The starting design is a nanobody modelled against the beta subunit of pyruvate dehydrogenase E1 from Dikarya, which it meets with CDR1, CDR3 and one face of its framework. Nothing here is measured in a lab: the structures are predictions, and every effect is computed from the modelled interface.

Target sequence: MFLENELLYGESFPLSEEAASPDFVIPIGKAKIEREGTDVSVISHTRNLLFCLEAAKVVKEKYGVSVEVLNLRSIKPLDLDAIFATIKKTGHAITVEAGFPGFGVGSEICAQVMESEAFDYLDAPMERITGCEVPTPYAKSLEDFAFPDTPTVVRGIEKVLSLGEWA

Starting nanobody: QVQLQESGGGVVGPGGSLRLACAFSGRISSIYKMAWFRQTPGEERDFVAAILWSDGTTSYGDFVEGRFTITRDNAKNTVNLQMNFLKPEDTADYYCAAQIRDGGRLYYQYWGQGTQVTVSS

Predicted starting complex, target first:
Amino acid sequence: MFLENELLYGESFPLSEEAASPDFVIPIGKAKIEREGTDVSVISHTRNLLFCLEAAKVVKEKYGVSVEVLNLRSIKPLDLDAIFATIKKTGHAITVEAGFPGFGVGSEICAQVMESEAFDYLDAPMERITGCEVPTPYAKSLEDFAFPDTPTVVRGIEKVLSLGEWA
Amino acid sequence: QVQLQESGGGVVGPGGSLRLACAFSGRISSIYKMAWFRQTPGEERDFVAAILWSDGTTSYGDFVEGRFTITRDNAKNTVNLQMNFLKPEDTADYYCAAQIRDGGRLYYQYWGQGTQVTVSS
């Protein structure tokens, strides 16, 4: 027995003052809403979130669009509850990831949504954004080809909302 | 059909105030959001302010910097834009717009004729 008080009740009490804070919630393995929105959900992870947040500012300034940005933080497991909740809230969704279509987490997200009640809340097909938006023979560099950028995310939002050239 | 009519534009000195009003009528059951945009000649329209019709949630373009306030009056079917601390760069045509939710589309289908705001030194 190491201690004779309440610390013996199976809690390895962290010495951090955060553990006693009213804000002590560490959502390990859970998605996080990085930006609240009402019009479209942008679902992403890793450094691509920077482009998503920047794109959210761009479409706000251009169209008054309110983008919700969902940071998955973990893709195994996927936080399906958070994904379904943001889709039910906004009715429009895009996924943003590096690489080529068909090999990312975006395909799994779309499949899970199609198999769930969240599908009934979609007002338009989901859009999957990767690094490649144009026919690949004319890509100038692998980096342009493999990774999304802010303009690519903006065009994805415009497409799913029928704005800009899709109006 | 929704019809929009702006009013309240005019000429004001720097630091002055104007209040724009947008009266709308017709079939309004599908309105999702009411907004103000502005445009200078030869440029695309810029987002100024919006109000979500269901709960009154507001949003503003970054250039507004707390100077403008959008409000609504559901009983009178009006949306107002209070503009304070006006700057010469605020000189533009101001348009009221109604955003409709139509089968997954969120775009501004209805636009007013615009009202000119001029901020002159």

Numbering is sequential along each chain, not by an antibody scheme. In CDR1, Tyr32 hydrogen-bonds to target Thr38 and Asp39, while Lys33 forms a salt bridge with that aspartate. Framework Phe37 and Phe47 lie against the end of a target helix, around Lys60 to Tyr63. CDR3 reaches target His92, Asp123 and Ser162. Each mutant is built on and compared with the best design so far, called the template.

What happens with Leu106Thr and Tyr108Leu in CDR3, where the leucine rests against target Asp39 and His92 and the tyrosine grazes target Tyr63?

Predicted binding is greatly reduced, and no reliable pose emerges. Small, polar threonine may fill the leucine's space poorly, though either change could be responsible.

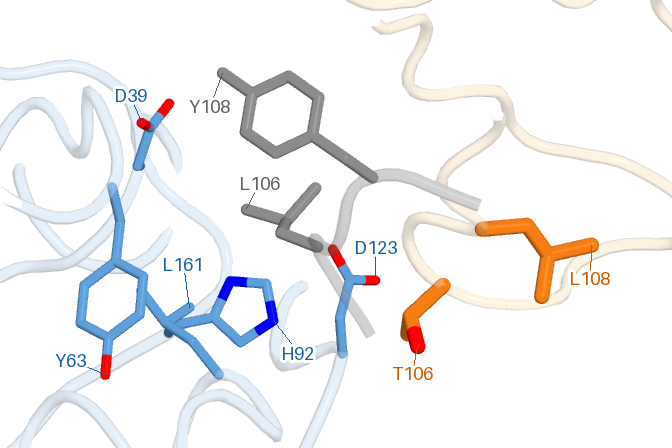
Leu106Thr and Tyr108Leu are laid onto the template's pose near target Asp39, Tyr63 and His92, with old side chains gray, new ones orange and target residues blue. Dashes in these pictures mark polar contacts in a single prediction; the text follows the consensus of the predictions, so the two can differ.

Lys33 pairs with target Asp39 and hydrogen-bonds to the backbone of target Gly64, while CDR2 Leu52 brushes target Thr38. How do Lys33Glu and Leu52Ile fare?

The mutant underperforms badly in silico and cannot be placed with confidence. A likely cause is that glutamate turns an attraction to the aspartate into repulsion.

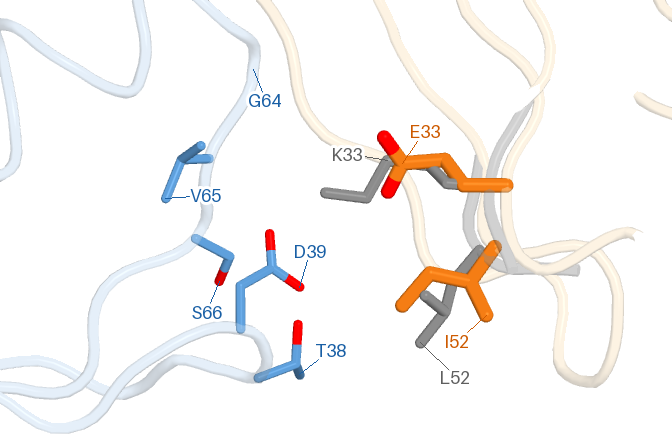
Lys33Glu and Leu52Ile are overlaid on the template's pose beside target Thr38, Asp39 and Gly64.

In CDR3, the Gly104 backbone hydrogen-bonds to target His92, and Arg105 lies against target Ser162. What follows from Gly104Arg and Arg105Tyr?

The pair is predicted to weaken binding. Both contacts survive, and Arg104 adds packing against target Asp123 and Ala124, so the contacts do not explain the decline.

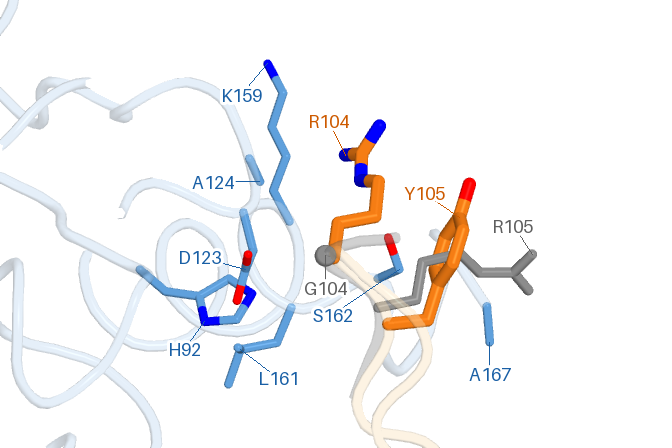
Gly104Arg and Arg105Tyr appear with target His92, Asp123, Ala124 and Ser162.

What if Arg105Leu replaces the arginine on target Ser162, while Tyr108Trp enlarges the ring that skims target Tyr63?

Predicted binding is reduced. Trp108 gains a hydrogen bond to the backbone of target Tyr63, but Leu105 hardly reaches the serine and Leu106 leaves target His92. These losses may outweigh the gain.

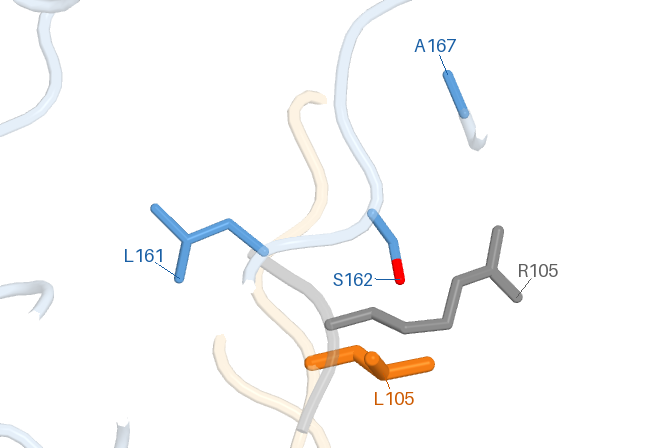
Arg105Leu is shown near target Leu161, Ser162 and Ala167.

Tyr32 hydrogen-bonds to target Thr38 and Asp39, and Gly104 to target His92. What do Tyr32Phe and Gly104Asn do?

They are predicted to weaken binding sharply, leaving no dependable pose. Phenylalanine lacks the hydrogen-bonding hydroxyl, and asparagine may restrict the loop; either could matter.

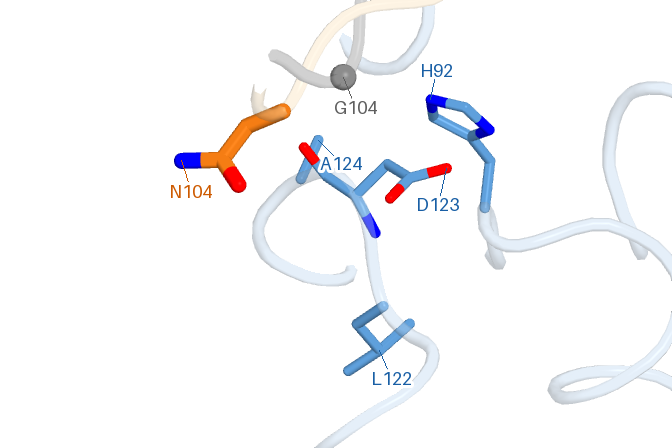
Gly104Asn is drawn with target His92, Asp123 and Ala124.

How does CDR3 respond to Gly103Ile, at a glancing contact with target Asp123, plus Arg105Lys, against target Ser162?

Predicted binding falls steeply, and the pose is uncertain. Since lysine keeps the charge, a branched residue replacing flexible glycine is the more tempting suspect, but neither change is tested alone.

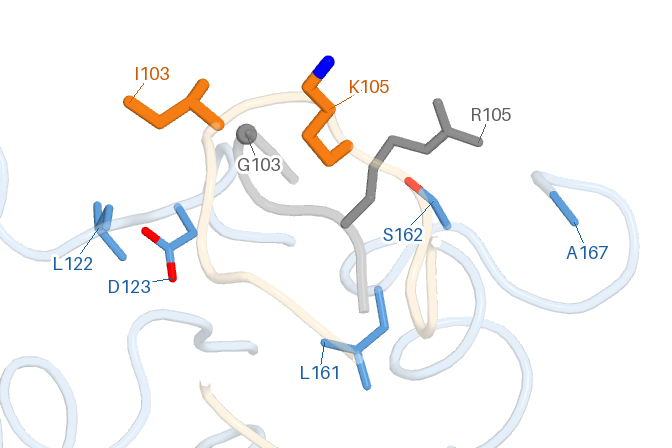
Gly103Ile and Arg105Lys sit near target Asp123 and Ser162.

Suppose Arg105Lys, at target Ser162, comes instead with Lys33Asn, at the salt bridge to target Asp39. What then?

This mutant also underperforms greatly in silico, without a trustworthy pose. Asparagine is neutral, suggesting that losing the salt bridge may be costly even without repulsion, although Arg105Lys could contribute.

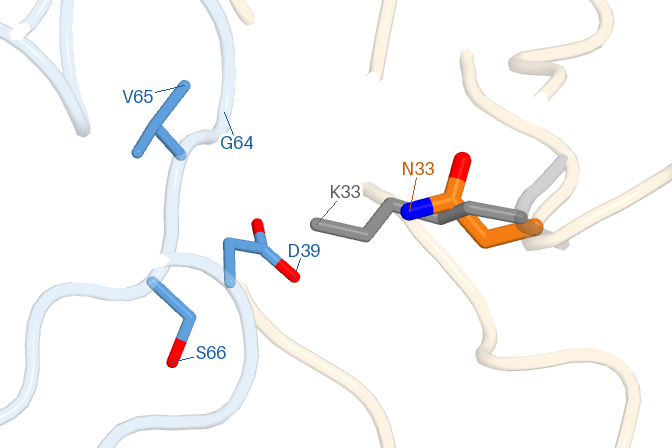
Lys33Asn is laid onto the template's pose by target Asp39 and Gly64.

Lys33 and Leu106 both contact target Asp39, and the leucine also meets target His92. What comes of Lys33Ile with Leu106Gln?

A large loss of binding is predicted, with no convincing placement. Removing a charge partner while making a nonpolar contact polar plausibly mismatches this patch twice.

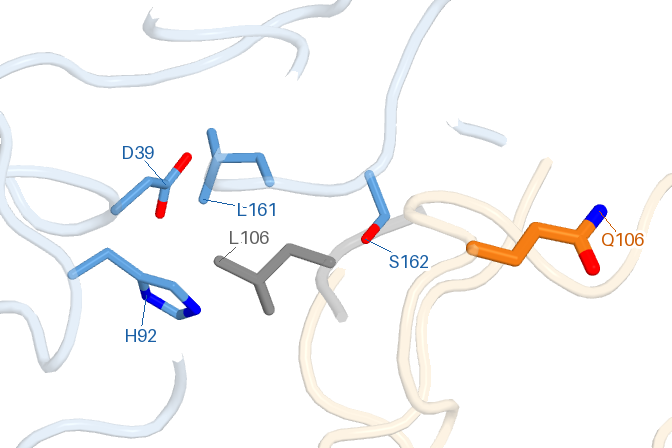
Leu106Gln is overlaid on the template's pose near target Asp39, His92 and Leu161.

Leu52 only brushes target Thr38, as CDR3 Tyr107 does target Ser162 and Leu163. What is the effect of Leu52Arg and Tyr107Arg?

Predicted binding is improved, and both changes enter the template. Arg52 packs against and hydrogen-bonds to target Thr38, Arg107 remains peripheral, and Tyr108 settles onto target Tyr63. The long, polar Arg52 offers a plausible explanation, though its share is not isolated.

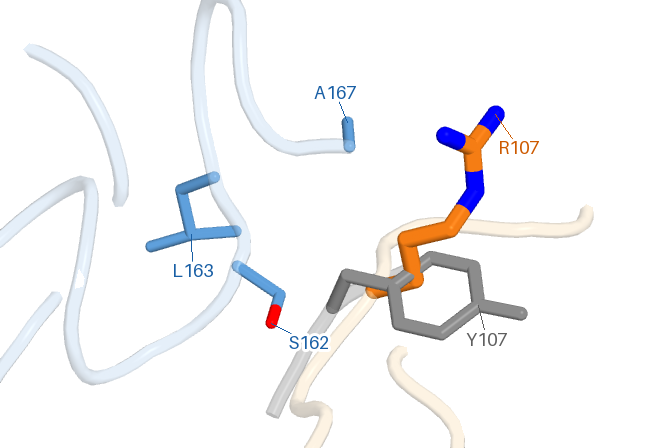
Tyr107Arg appears beside target Ser162, Leu163 and Ala167.

Leu106 now nestles against target His92 and Leu161, sharing a backbone hydrogen bond with the latter, while Arg107 skims target Ser162, Leu163 and Ala167. How do Leu106Lys and Arg107Val compare?

They are predicted to weaken binding greatly, and no firm pose results. Placing a charge in the leucine's partly nonpolar surroundings may be the problem.

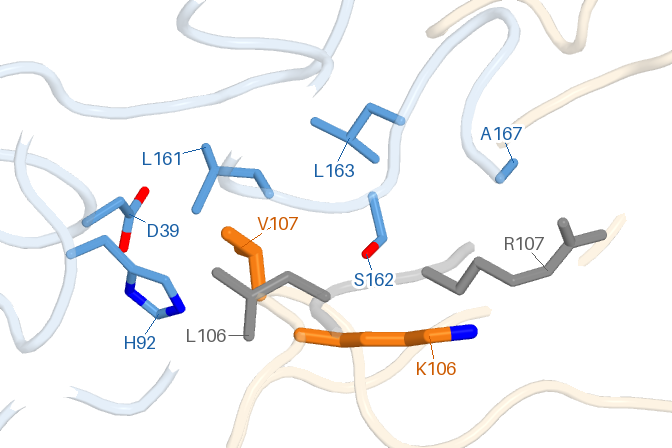
Leu106Lys and Arg107Val are shown with target His92, Leu161, Ser162 and Leu163.

What about Arg52Ser and Gly104Arg, at residues that hydrogen-bond to target Thr38 and His92 respectively?

Predicted binding drops far below the template's, with no reliable pose. Serine may be too short to reach the threonine, and arginine may crowd the glycine's site.

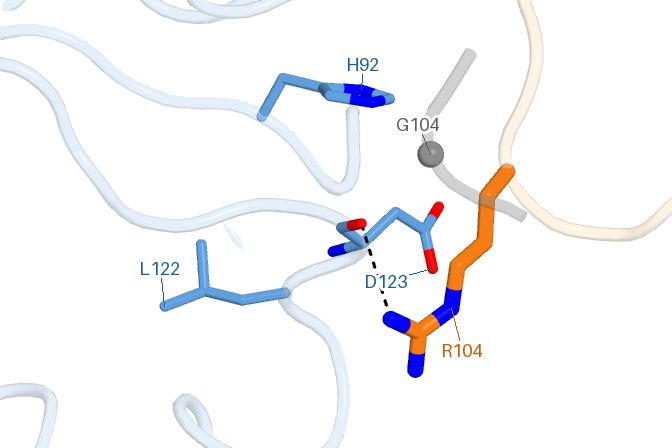
Gly104Arg is drawn near target His92, Leu122 and Asp123.

CDR3 Arg101 forms a salt bridge with target Asp123, close to the bond between Gly104 and target His92. What do Arg101Lys and Gly104Ala bring?

The mutant underperforms by a wide margin in silico. Both interactions persist and Ala104 packs against target Asp123 and Ala124, but Arg52 loses its hydrogen bond to target Thr38. The local contacts do not account for so large a drop.

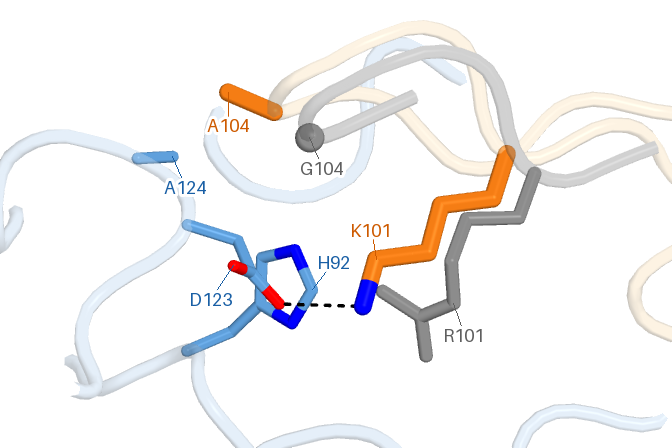
Gly104Ala and Arg101Lys appear with target His92, Asp123 and Ala124.

Gly104 and Leu106 both touch target His92, and the leucine also engages target Leu161. Where do Gly104Leu and Leu106Ile lead?

Predicted binding is much reduced, and the complex has no dependable arrangement. Bulk at the glycine or branching near the backbone in isoleucine could distort CDR3.

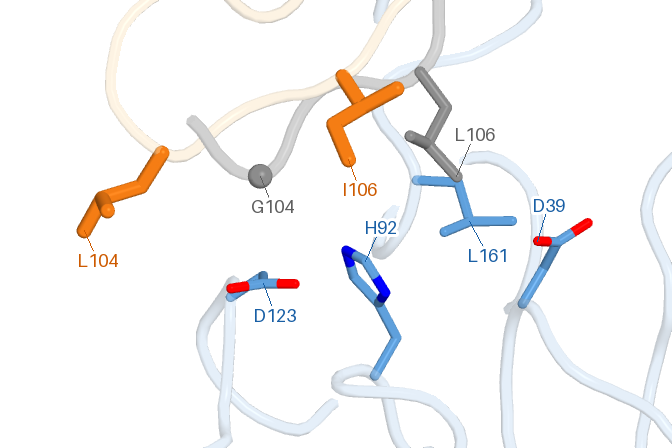
Leu106Ile and Gly104Leu sit among target Asp39, His92, Asp123 and Leu161.

How do Gly104Arg and Arg105Tyr behave on the current template, where the old residues still contact target His92 and Ser162?

Here they are predicted to weaken binding severely. Tyr105 stays on the serine, but Arg104 loses the bond to the histidine. Tyr32 no longer packs against target Asp39, and hydrogen bonds from Leu106 to target Leu161 and Tyr108 to target Tyr63 disappear, suggesting a disturbance that spreads across the interface.

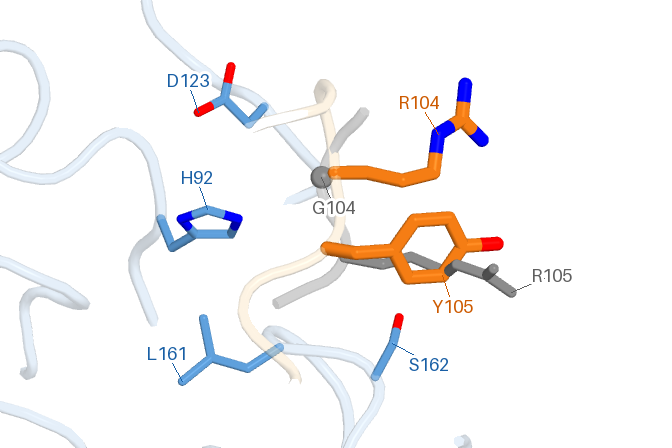
Gly104Arg and Arg105Tyr are shown by target His92, Asp123, Leu161 and Ser162.

CDR2 Thr57 has no consistent target contact, and Arg107 only grazes target Ser162, Leu163 and Ala167. What results from Thr57Ile and Arg107Asn?

The mutant outperforms the template in silico and replaces it. Ile57 makes no steady contact and Asn107 remains marginal, but Arg105 gains a hydrogen bond to the backbone of target Trp166. The benefit may therefore be indirect.

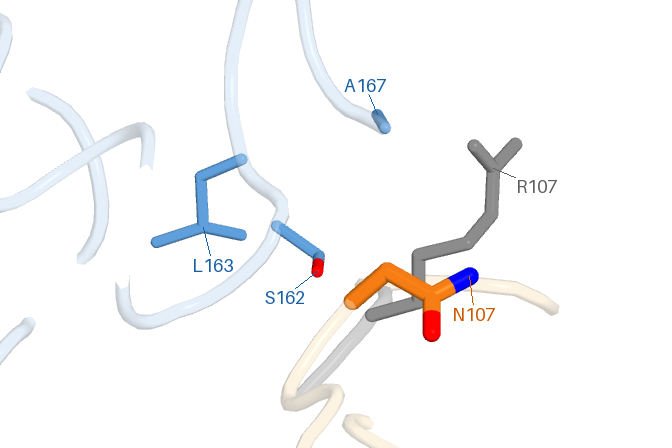
Arg107Asn appears near target Ser162, Leu163 and Ala167.

With Lys33 holding target Asp39 and Gly64, and Gly104 bonded to target His92, what do Lys33Asn and Gly104Arg produce?

Predicted binding is sharply reduced, and the pose is unresolved. A lost charge pair and a crowded loop are both plausible causes.

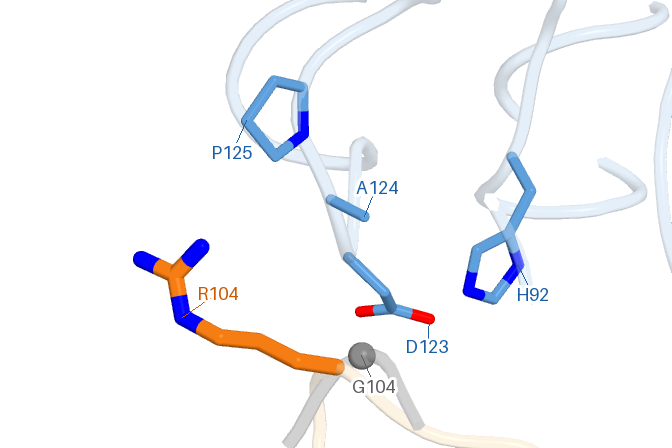
Gly104Arg is drawn with target His92, Asp123, Ala124 and Pro125.

CDR3 Gln99 has no lasting target contact, whereas Tyr108 lies against target Tyr63 and hydrogen-bonds to its backbone. How do Gln99Ile and Tyr108Ala turn out?

They are predicted to strengthen binding and join the template. The pose shifts: Ile99 packs against target Leu163, and Ala108 forms a backbone-to-backbone hydrogen bond with target Ser162. Framework Asp62 loses both its salt bridge to target Lys60 and its closeness to the like-charged target Glu61, which binder Asp46 now approaches. A new hydrophobic contact and a smaller residue may together let CDR3 sit closer to the target's C-terminal stretch.

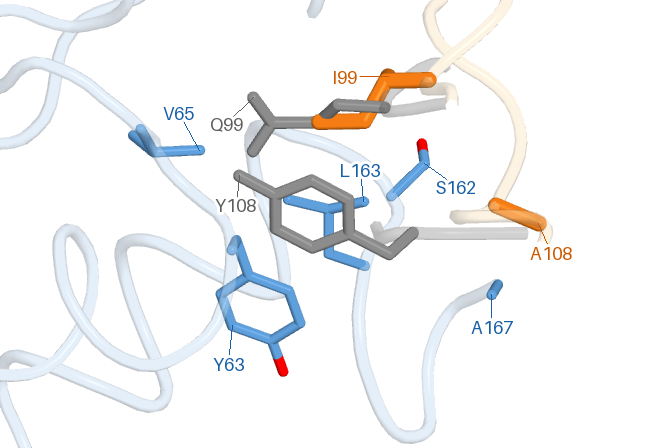
Tyr108Ala and Gln99Ile appear near target Tyr63, Ser162 and Leu163, with the old binder laid onto the new pose.

What happens when Arg101Lys alters the partner of target Asp123 and Asn107Arg alters a faint contact with target Ser162?

The mutant underperforms heavily in silico. Lys101 keeps the salt bridge and Asp62 regains its own with target Lys60, but Ile99 leaves target Leu163 and Ala108 loses its bond to target Ser162. Both mutants carrying Lys101 lose contacts elsewhere, hinting that arginine helps position the binder.

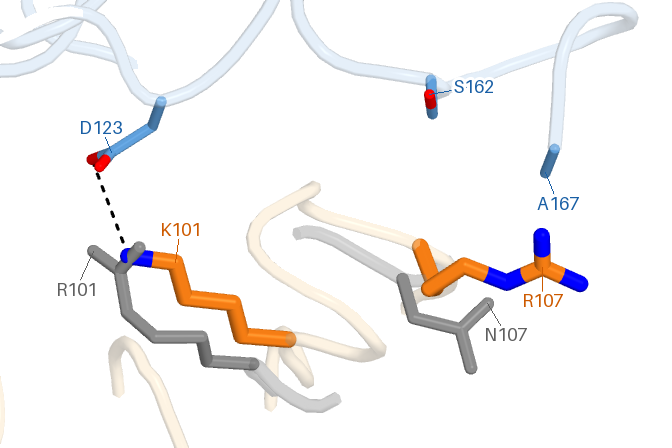
Asn107Arg and Arg101Lys are shown with target Asp123, Ser162 and Ala167.

The best design overall carries Leu52Arg, Thr57Ile, Gln99Ile, Tyr107Asn and Tyr108Ala. It far outperforms the start in silico, and its interface is confidently predicted.

Final nanobody: QVQLQESGGGVVGPGGSLRLACAFSGRISSIYKMAWFRQTPGEERDFVAAIRWSDGITSYGDFVEGRFTITRDNAKNTVNLQMNFLKPEDTADYYCAAIIRDGGRLNAQYWGQGTQVTVSS

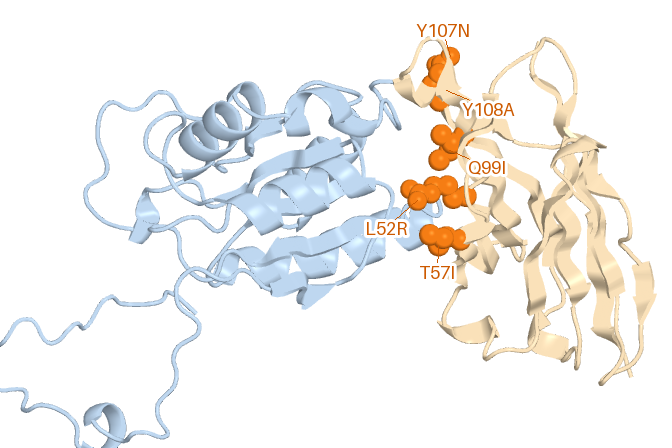
The whole final complex shows the target in pale blue, the binder in pale orange and side chains that differ from the start as orange spheres.

Around target Thr38 and Asp39, the predictions favor polar partners on the binder: hydroxyl-bearing Tyr32, positive Lys33 and long, hydrogen-bonding Arg52, with Ile57 packing alongside in the final pose. They favor aromatic Phe37 and Phe47 against the target helix, and Arg101 opposite target Asp123. Along target Leu161 to Leu163, they favor hydrophobic Ile99 and Leu106, with a small Ala108 bonding through its backbone.

Since all changes come in pairs, single-position lessons remain inferences. Still, every mutant that replaces binder Lys33, Arg101, Gly104, Arg105 or Leu106 has weaker predicted binding. The predictions argue against removing those charges, adding a side chain at Gly104, or assuming that lysine can stand in for arginine.